# A minibinder against [ribosomal protein bS18]-alanine N-acetyltransferase

The target was the [ribosomal protein bS18]-alanine N-acetyltransferase from Acholeplasmataceae.

Target sequence: MIRKASLDDLQTIVDLENKVFGHTLGYAFLKQELLENEFSRMYVYTKNNQIIAYLSYRQIDTNADILNFLVDTPFQNQGIGKSLFEHVLLDMKEDGVNSLVLEVRTSNERAIYFYKKYGATIVTTIKNYYETEDAYMMYMEVK

Starting binder sequence: MRRLKAVYKAKPLPDGRDEITVAVLRFDDDGDSPVAVAESSFVGPLMDRRTVNEIFERAREMLEEVEEALQ

In silico complex, binder last:
Amino acid sequence: MIRKASLDDLQTIVDLENKVFGHTLGYAFLKQELLENEFSRMYVYTKNNQIIAYLSYRQIDTNADILNFLVDTPFQNQGIGKSLFEHVLLDMKEDGVNSLVLEVRTSNERAIYFYKKYGATIVTTIKNYYETEDAYMMYMEVK
Amino acid sequence: MRRLKAVYKAKPLPDGRDEITVAVLRFDDDGDSPVAVAESSFVGPLMDRRTVNEIFERAREMLEEVEEALQ
Repeated sequence: MIRKASLDDLQTIVDLENKVFGHTLGYAFLKQELLENEFSRMYVYTKNNQIIAYLSYRQIDTNADILNFLVDTPFQNQGIGKSLFEHVLLDMKEDGVNSLVLEVRTSNERAIYFYKKYGATIVTTIKNYYETEDAYMMYMEVK
Repeated sequence: MRRLKAVYKAKPLPDGRDEITVAVLRFDDDGDSPVAVAESSFVGPLMDRRTVNEIFERAREMLEEVEEALQ
């Protein structure tokens, strides 16, 4: 089941960020995003009432910018990320979004391949975006 | 004909503000892969309307500057 995140989800999201990324945006930040940032959109994918994937983005006008997107390690490569991403793309389109921007580590070949399947392309490289690694900035149209 | 488009991204900072980048993308005639041809960054709280206004103002100015350079 894919739904909007709620306050009760935030600690689980923090735990998943630490598990999957090795770091987190933090509970206080996510709470502020959820409750106070009108541009923020946060979605969770649940299975048996357990959050197993999460996607957050910010929308300003017709532009969306993905902040975080993860699938819990045991559930990767099972189409869960695809399902969540496509759900979010449909909601973006309905809200008038036509442009999606995101950043990926230059070493993250799986994520780059995933986004390229939706027509995303690398538009520039951002040096040292991840402290010890560059990022590709990728762009795709939301159709 | 070459087409230009402004896009925006925001990176959260530890102090609760965002580092915001406005970029102008150029699409070539074949439309395959746009590239960033101009970027401008500033810091501000994304929840503040003044920050959003700054994004739009920079986007407009950068689009005009790139268009003039392509003459």

All structures and effects on binding described here were computed, not measured in a laboratory.

## The first strand and its surroundings

In the first step, the binder edits p.Lys9Phe and p.Pro34Ala together improved predicted binding. Lys9, on the binder's first strand, had rested against the target's Val101, Glu103, Ile126 and Met137. Phenylalanine kept those neighbours and also reached Asp65 and Tyr129, plausibly because a ring covers this partly hydrophobic patch better than a thin, charged chain. On the third strand, Ala34 gave up proline's packing against target Val123 and Tyr139 and only grazed Thr121, Ile122 and Val123. Neither edit was tested alone, and both were carried forward.

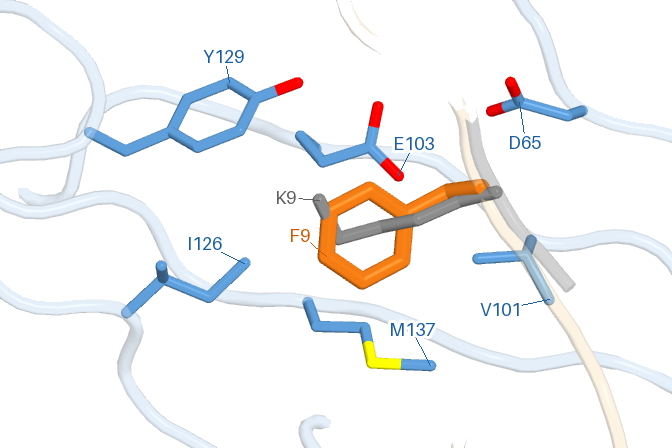
The p.Lys9Phe edit, with the old side chain gray, the new one orange, and target Asp65, Val101, Glu103, Ile126, Tyr129 and Met137 blue. These views use one predicted model apiece and draw its polar contacts as dashes; only those that persist from model to model count as bonds in the text.

The binder was next modified through p.Lys11Gln and p.Phe27Met, and its predicted affinity fell relative to the best design so far. Like lysine, Gln11 lay against target Tyr129 and hydrogen-bonded to its backbone, while Met27 on the second strand still met target Tyr139. The unchanged partners left the loss unexplained, although the missing charge or aromatic ring may have mattered. The pair was dropped.

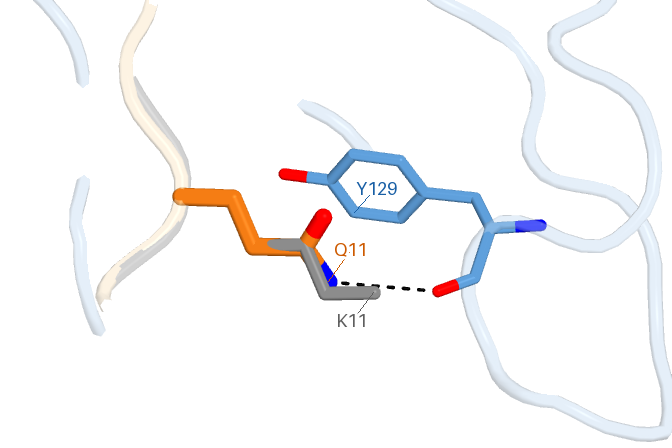
The p.Lys11Gln edit beside target Tyr129.

The model suggested that p.Pro12Phe with p.Ala34Phe severely hindered recognition of the target. Binder Pro12 had sat against target Phe29 and Leu67, and phenylalanine exchanged Leu67 for the target's Leu25. Binder Phe34 reached target Tyr139 as binder Phe27 lost it, which hinted at competition between the rings. Although binder Ser33 gained target Thr121, Phe9 lost its packing on target Tyr129 and Lys11 its hydrogen bond there. Neither edit was kept.

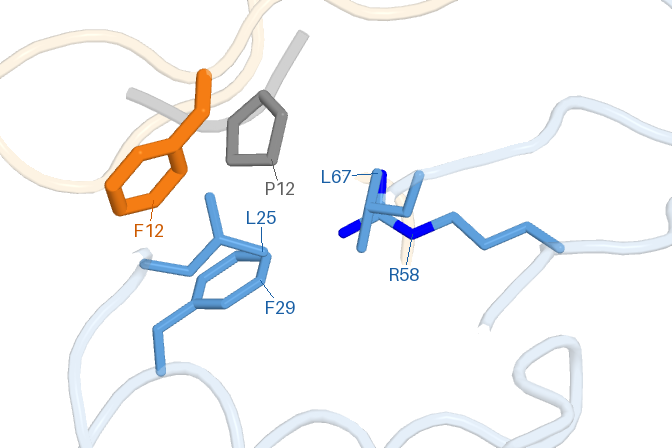
The p.Pro12Phe edit with target Leu25, Phe29, Arg58 and Leu67.

Together, p.Phe9Arg and p.Leu46Pro had no appreciable effect on predicted binding. Arg9 retained target Glu103, Ile126 and Met137 but let go of Asp65, Val101 and Tyr129. In the loop before the binder's helix, position 46 moved from target Arg58 to Gln32, and neighbouring Met47 shifted from target Gln32 and Glu36 to Phe39, Arg58 and Ile60. Binder Tyr8 also lost its backbone hydrogen bond to target Asn63. Gains and losses may have cancelled, and the best design so far stood.

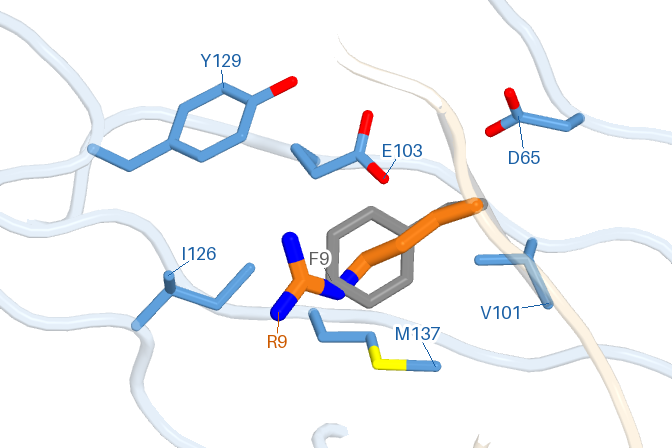
The p.Phe9Arg edit with target Asp65, Val101, Glu103, Ile126, Tyr129 and Met137.

## The rim of the interface

When the binder was altered through p.Glu39Pro, its computed affinity fell. Glu39, on the third strand, had only brushed target Thr124, and proline made no lasting contact, though binder Ala36 gained packing against target Val123. The cost may have arisen within the binder, since proline lacks an amide hydrogen and often distorts a strand. Glutamate stayed.

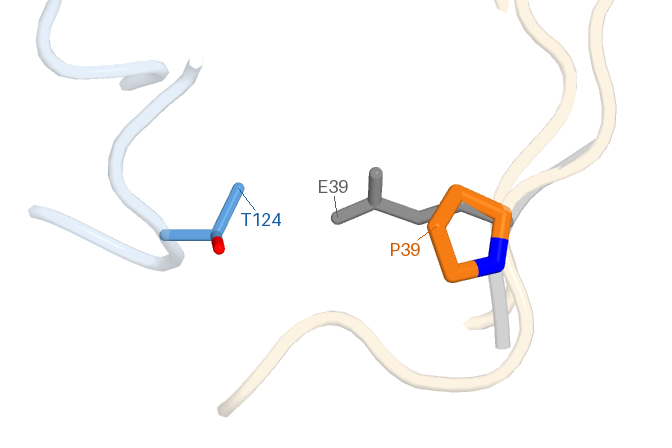
The p.Glu39Pro edit near target Thr124.

The model suggested that p.Arg49Glu made little difference to recognition. Neither side chain at this position on the binder's helix engaged the target consistently, which probably explains why even a charge reversal was tolerated. The edit was not retained.

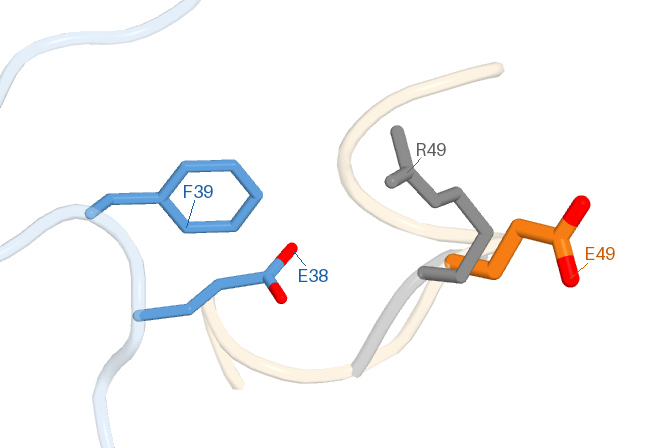
The p.Arg49Glu edit with target Glu38 and Phe39.

## The surface around target Ile60 and the binder's helix

The edit p.Tyr8Trp improved predicted binding. On the binder's first strand, Tyr8 had leaned on target Ile60 and Asn63, hydrogen-bonding to the backbone of Ile60 and, through its own backbone, to Asn63. Tryptophan gave up those bonds but spread across target Arg58, Ile60, Asn63 and Asp65, and the backbone of binder Gly16 gained a hydrogen bond to target Gln32. The broad indole, well suited to lying against arginine and aliphatic side chains, seemed to more than repay the lost bonds. Trp8 joined Phe9 and Ala34 in the best design so far.

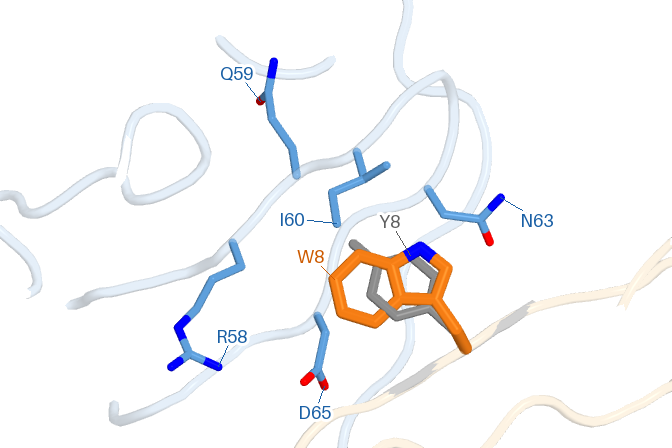
The p.Tyr8Trp edit with target Arg58, Gln59, Ile60, Asn63 and Asp65.

With the helix modified through p.Val52Ala, predicted affinity held steady. Valine had touched target Phe39 and Ile60, whereas the shorter alanine reached only Ile60. The contact with Phe39 apparently contributed little, but removing it brought no advantage, so valine remained.

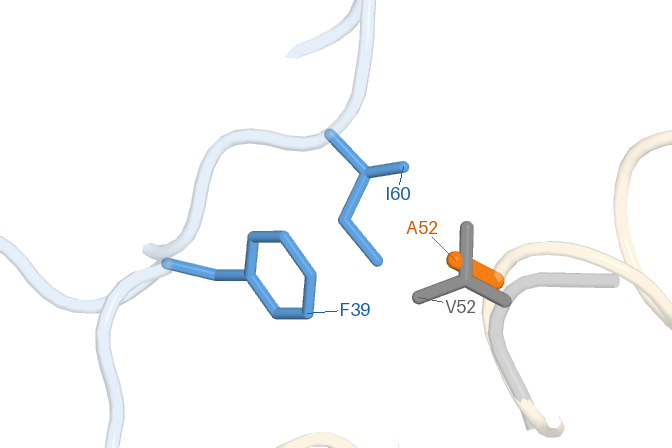
The p.Val52Ala edit beside target Phe39 and Ile60.

In the model, p.Met47Arg with p.Phe56Leu left recognition much as it was. Arg47 lay along target Gln32, Glu36 and Asn37 just as methionine had, one long, flexible side chain standing in for another. On the helix, Leu56 kept target Asp61 but lost Ile60, while binder Arg49 came to rest on target Phe39. The pair was set aside.

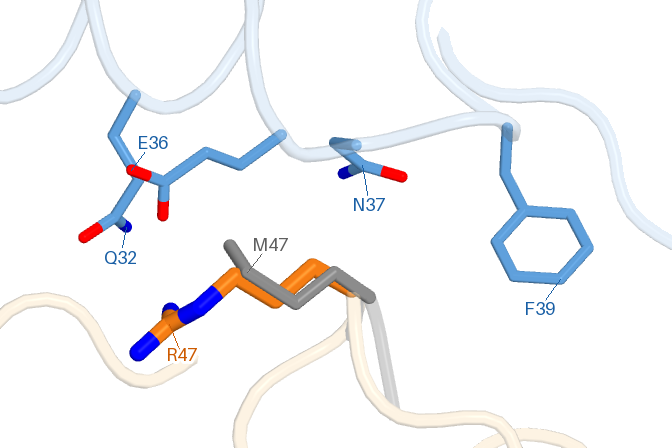
The p.Met47Arg edit with target Gln32, Glu36, Asn37 and Phe39.

Taken alone, p.Phe56Leu had essentially no effect on predicted binding. Leucine again touched target Asp61 without reaching Ile60. This suggested that the ring's contact with Ile60 was dispensable, and that the previous step had not concealed large, opposing effects. Phe56 stayed in the binder.

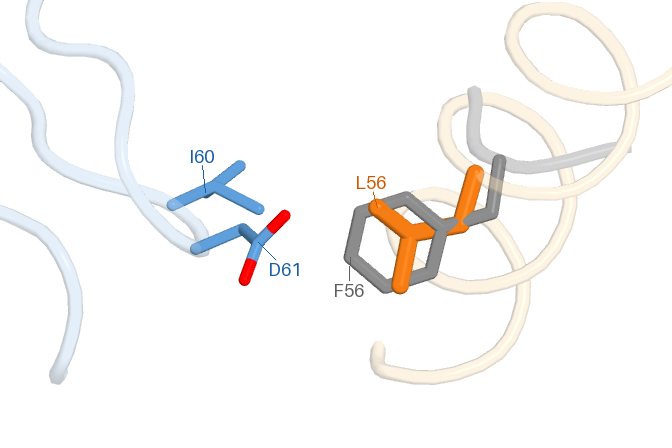
The p.Phe56Leu edit beside target Ile60 and Asp61.

Farther along the helix, the binder was changed through p.Glu64Arg, and its expected affinity held steady. Neither glutamate nor arginine had a stable partner on the target, so the reversed charge presumably had little to act on. It was not carried forward.

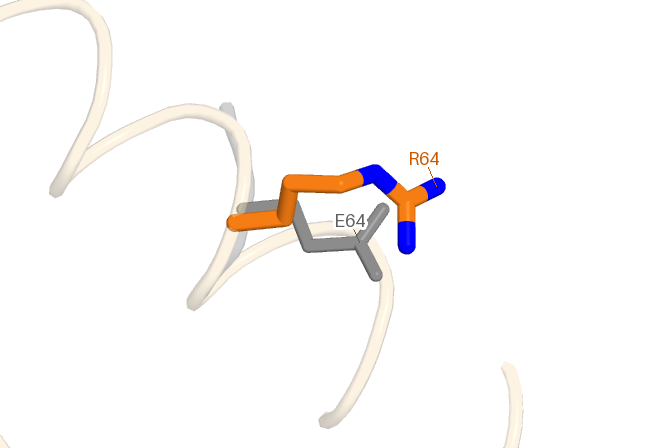
The p.Glu64Arg edit, with no target residue near enough to be drawn.

## The binder's sheet and adjoining loops

The model suggested that p.Phe9Tyr did not materially affect recognition. Tyrosine covered the same target residues as phenylalanine: Asp65, Val101, Glu103, Ile126, Tyr129 and Met137. The shared ring seemed to do the packing, with room for a hydroxyl but no evident reward for it. The best design so far kept Phe9.

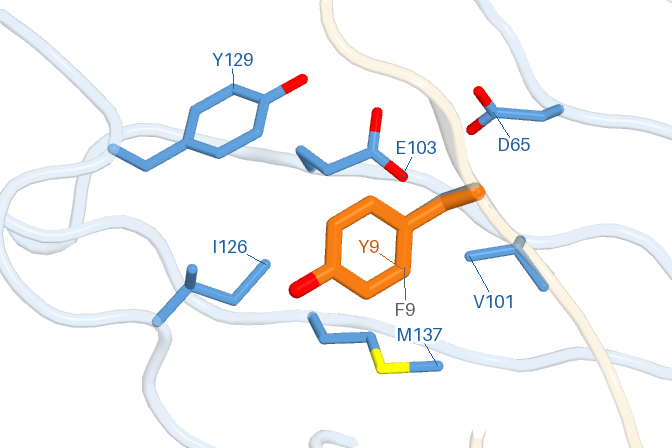
The p.Phe9Tyr edit among target Asp65, Val101, Glu103, Ile126, Tyr129 and Met137.

Combining p.Pro12Leu and p.Ala36Tyr weakened predicted binding. In the best design so far, Pro12 nestled against target Leu25, Phe29 and Leu67, of which leucine retained only Phe29. Tyr36 spread over target Val123, Thr124 and Met137 but lost alanine's main-chain hydrogen bond to the backbone of Val123.

Elsewhere, binder Ala10 and Lys11 gained hydrogen bonds to target Tyr129 and Asn128, respectively, while binder Phe9, Gly16 and Met47 lost their respective contacts with target Tyr129, Gln32 and Glu36. The added bulk may have reseated the sheet, but the loss could not be assigned to either edit. Both were discarded.

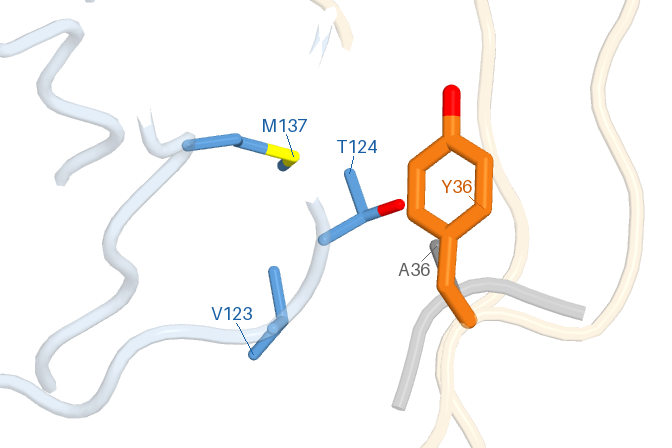
The p.Ala36Tyr edit with target Val123, Thr124 and Met137.

The next step modified the binder through p.Ala10Arg, and predicted affinity fell sharply. The backbone of Ala10 had hydrogen-bonded to target Asp65. With arginine it bonded to target Tyr129 instead, and the side chain lay against target Leu67 and Arg58, bringing like charges together. Binder Trp8 lost Arg58, and both Trp8 and Phe9 lost Asp65. Repulsion and crowding were both plausible causes, and alanine was retained.

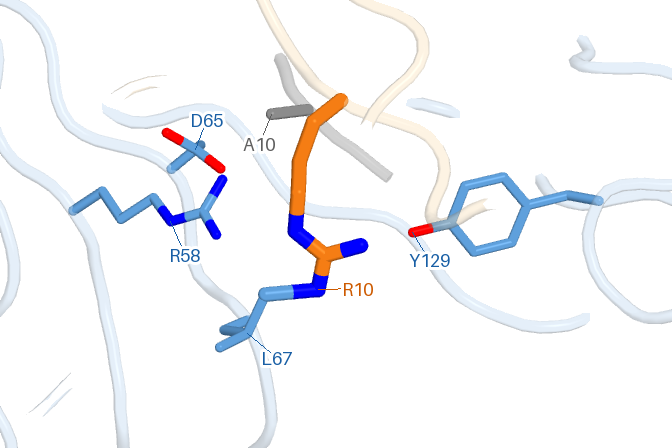
The p.Ala10Arg edit with target Arg58, Asp65, Leu67 and Tyr129.

According to the model, p.Met47His left recognition about the same. From the binder's loop, methionine had spanned target Gln32, Glu36 and Asn37, while histidine met only Asn37. Packing on this polar patch therefore appeared to be worth little. Histidine was not adopted.

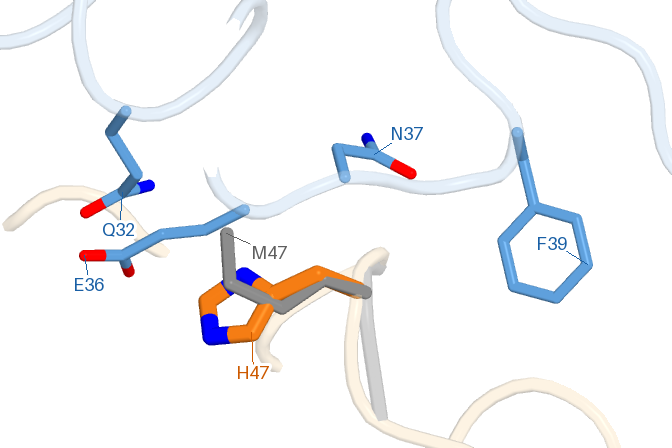
The p.Met47His edit with target Gln32, Glu36, Asn37 and Phe39.

The pair p.Ala6Ile and p.Ser33Glu weakened modelled binding. Before and after, position 6 on the first strand merely skimmed target Asn63, as loop position 33 did target Thr121. Binder Gly16 lost its backbone hydrogen bond to target Gln32, but the contacts at the edited positions offered no explanation. Neither edit was kept.

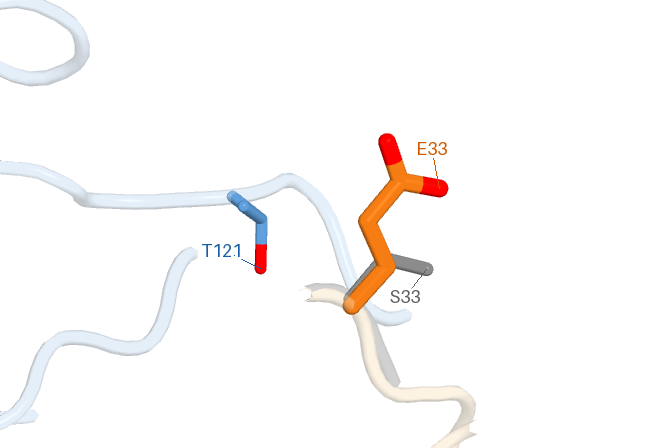
The p.Ser33Glu edit near target Thr121.

When the binder received p.Ala10Tyr and p.Ala34Tyr, its computed affinity fell. Tyr10 lay against target Arg58, Ile60 and Asp65, and its backbone hydrogen bond switched from Asp65 to Tyr129, while binder Trp8 lost Arg58 and Ile60. Tyr34 reached target Tyr139, and binder Lys5 lost its hydrogen bond to target Asn98. The resemblance to p.Ala10Arg suggested that even uncharged bulk at position 10 displaced Trp8, although Tyr34 may have contributed to the loss. The pair was rejected.

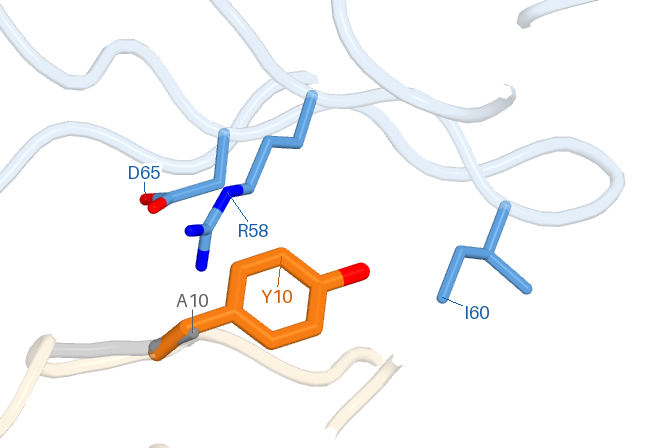
The p.Ala10Tyr edit with target Arg58, Ile60 and Asp65.

The model suggested that p.Leu25Asn greatly hindered recognition. The binder's Leu25, on its second strand, had fitted against target Val123 and Tyr139, whereas asparagine made only glancing contact with these and Met137. Binder Gly16 also lost its bond to target Gln32. A polar amide was probably a poor cover for this hydrophobic surface, being costly to remove from water, and leucine stayed.

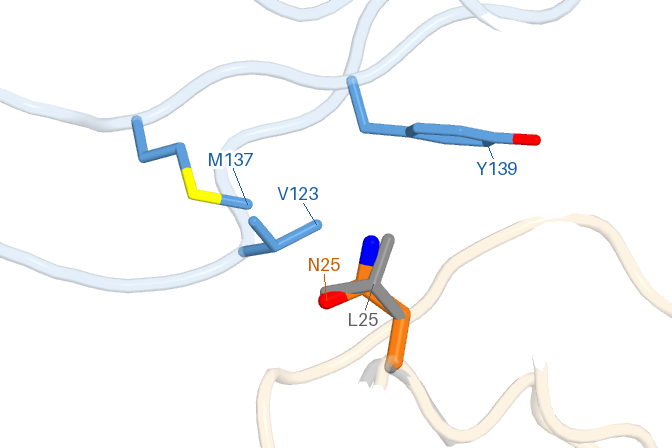
The p.Leu25Asn edit with target Val123, Met137 and Tyr139.

The edit p.Met47Thr had no clear effect on predicted binding. The shorter threonine kept target Glu36 and Asn37 but not Gln32, and binder Leu46 slipped off target Ile60. As with arginine and histidine, the result pointed to a permissive loop position. The best design so far was unchanged.

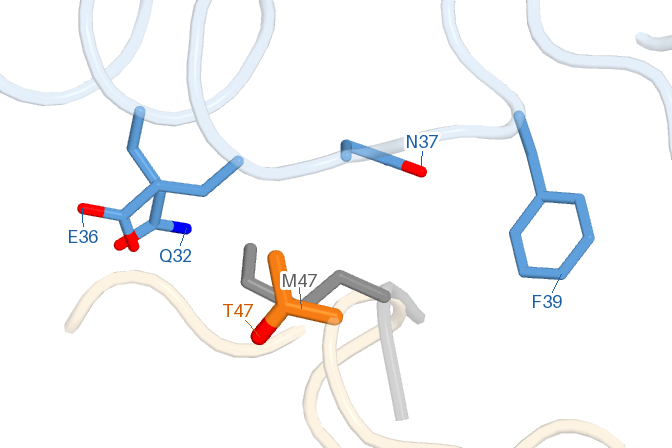
The p.Met47Thr edit with target Gln32, Glu36, Asn37 and Phe39.

## The interface as a whole

The best design overall carried p.Tyr8Trp, p.Lys9Phe and p.Pro34Ala. It was predicted to bind far better than the starting design, and its interface was modelled with confidence.

Final binder sequence: MRRLKAVWFAKPLPDGRDEITVAVLRFDDDGDSAVAVAESSFVGPLMDRRTVNEIFERAREMLEEVEEALQ

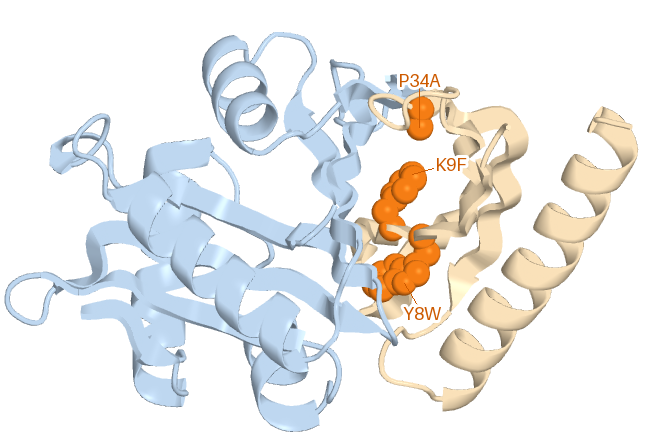
The whole final complex, with the target pale blue, the binder pale orange, and side chains that differ from the start as orange spheres.

The predictions favoured a binder whose first strand carried much of the interface. At position 8 they preferred tryptophan, lying across target Arg58, Ile60, Asn63 and Asp65. At position 9, phenylalanine and tyrosine served about equally over target Val101, Ile126 and Met137, although the ring's benefit was never isolated and arginine was tolerated alongside a loop edit. Position 10 did best as a small alanine, with its backbone bonded to target Asp65. On the second strand, the predictions strongly favoured hydrophobic Leu25 over asparagine against target Val123 and Tyr139.

They also supported keeping the binder's Lys11, Pro12, Phe27 and Ala36, though only on the evidence of paired edits. The hydrogen bonds from binder Lys5 to target Asn98 and Ser99, and the salt bridge from binder Asp18 to target Arg58, were present at both start and finish but never directly tested. Binder positions 47, 49, 52, 56 and 64 accepted the substitutions tried without gaining from them.

The predictions argued most strongly against a bulky positive residue at binder position 10 and a polar one at 25. They also disfavoured proline at 39 and, less certainly, larger side chains at 12, 34 and 36, where new contacts came with the loss of established ones.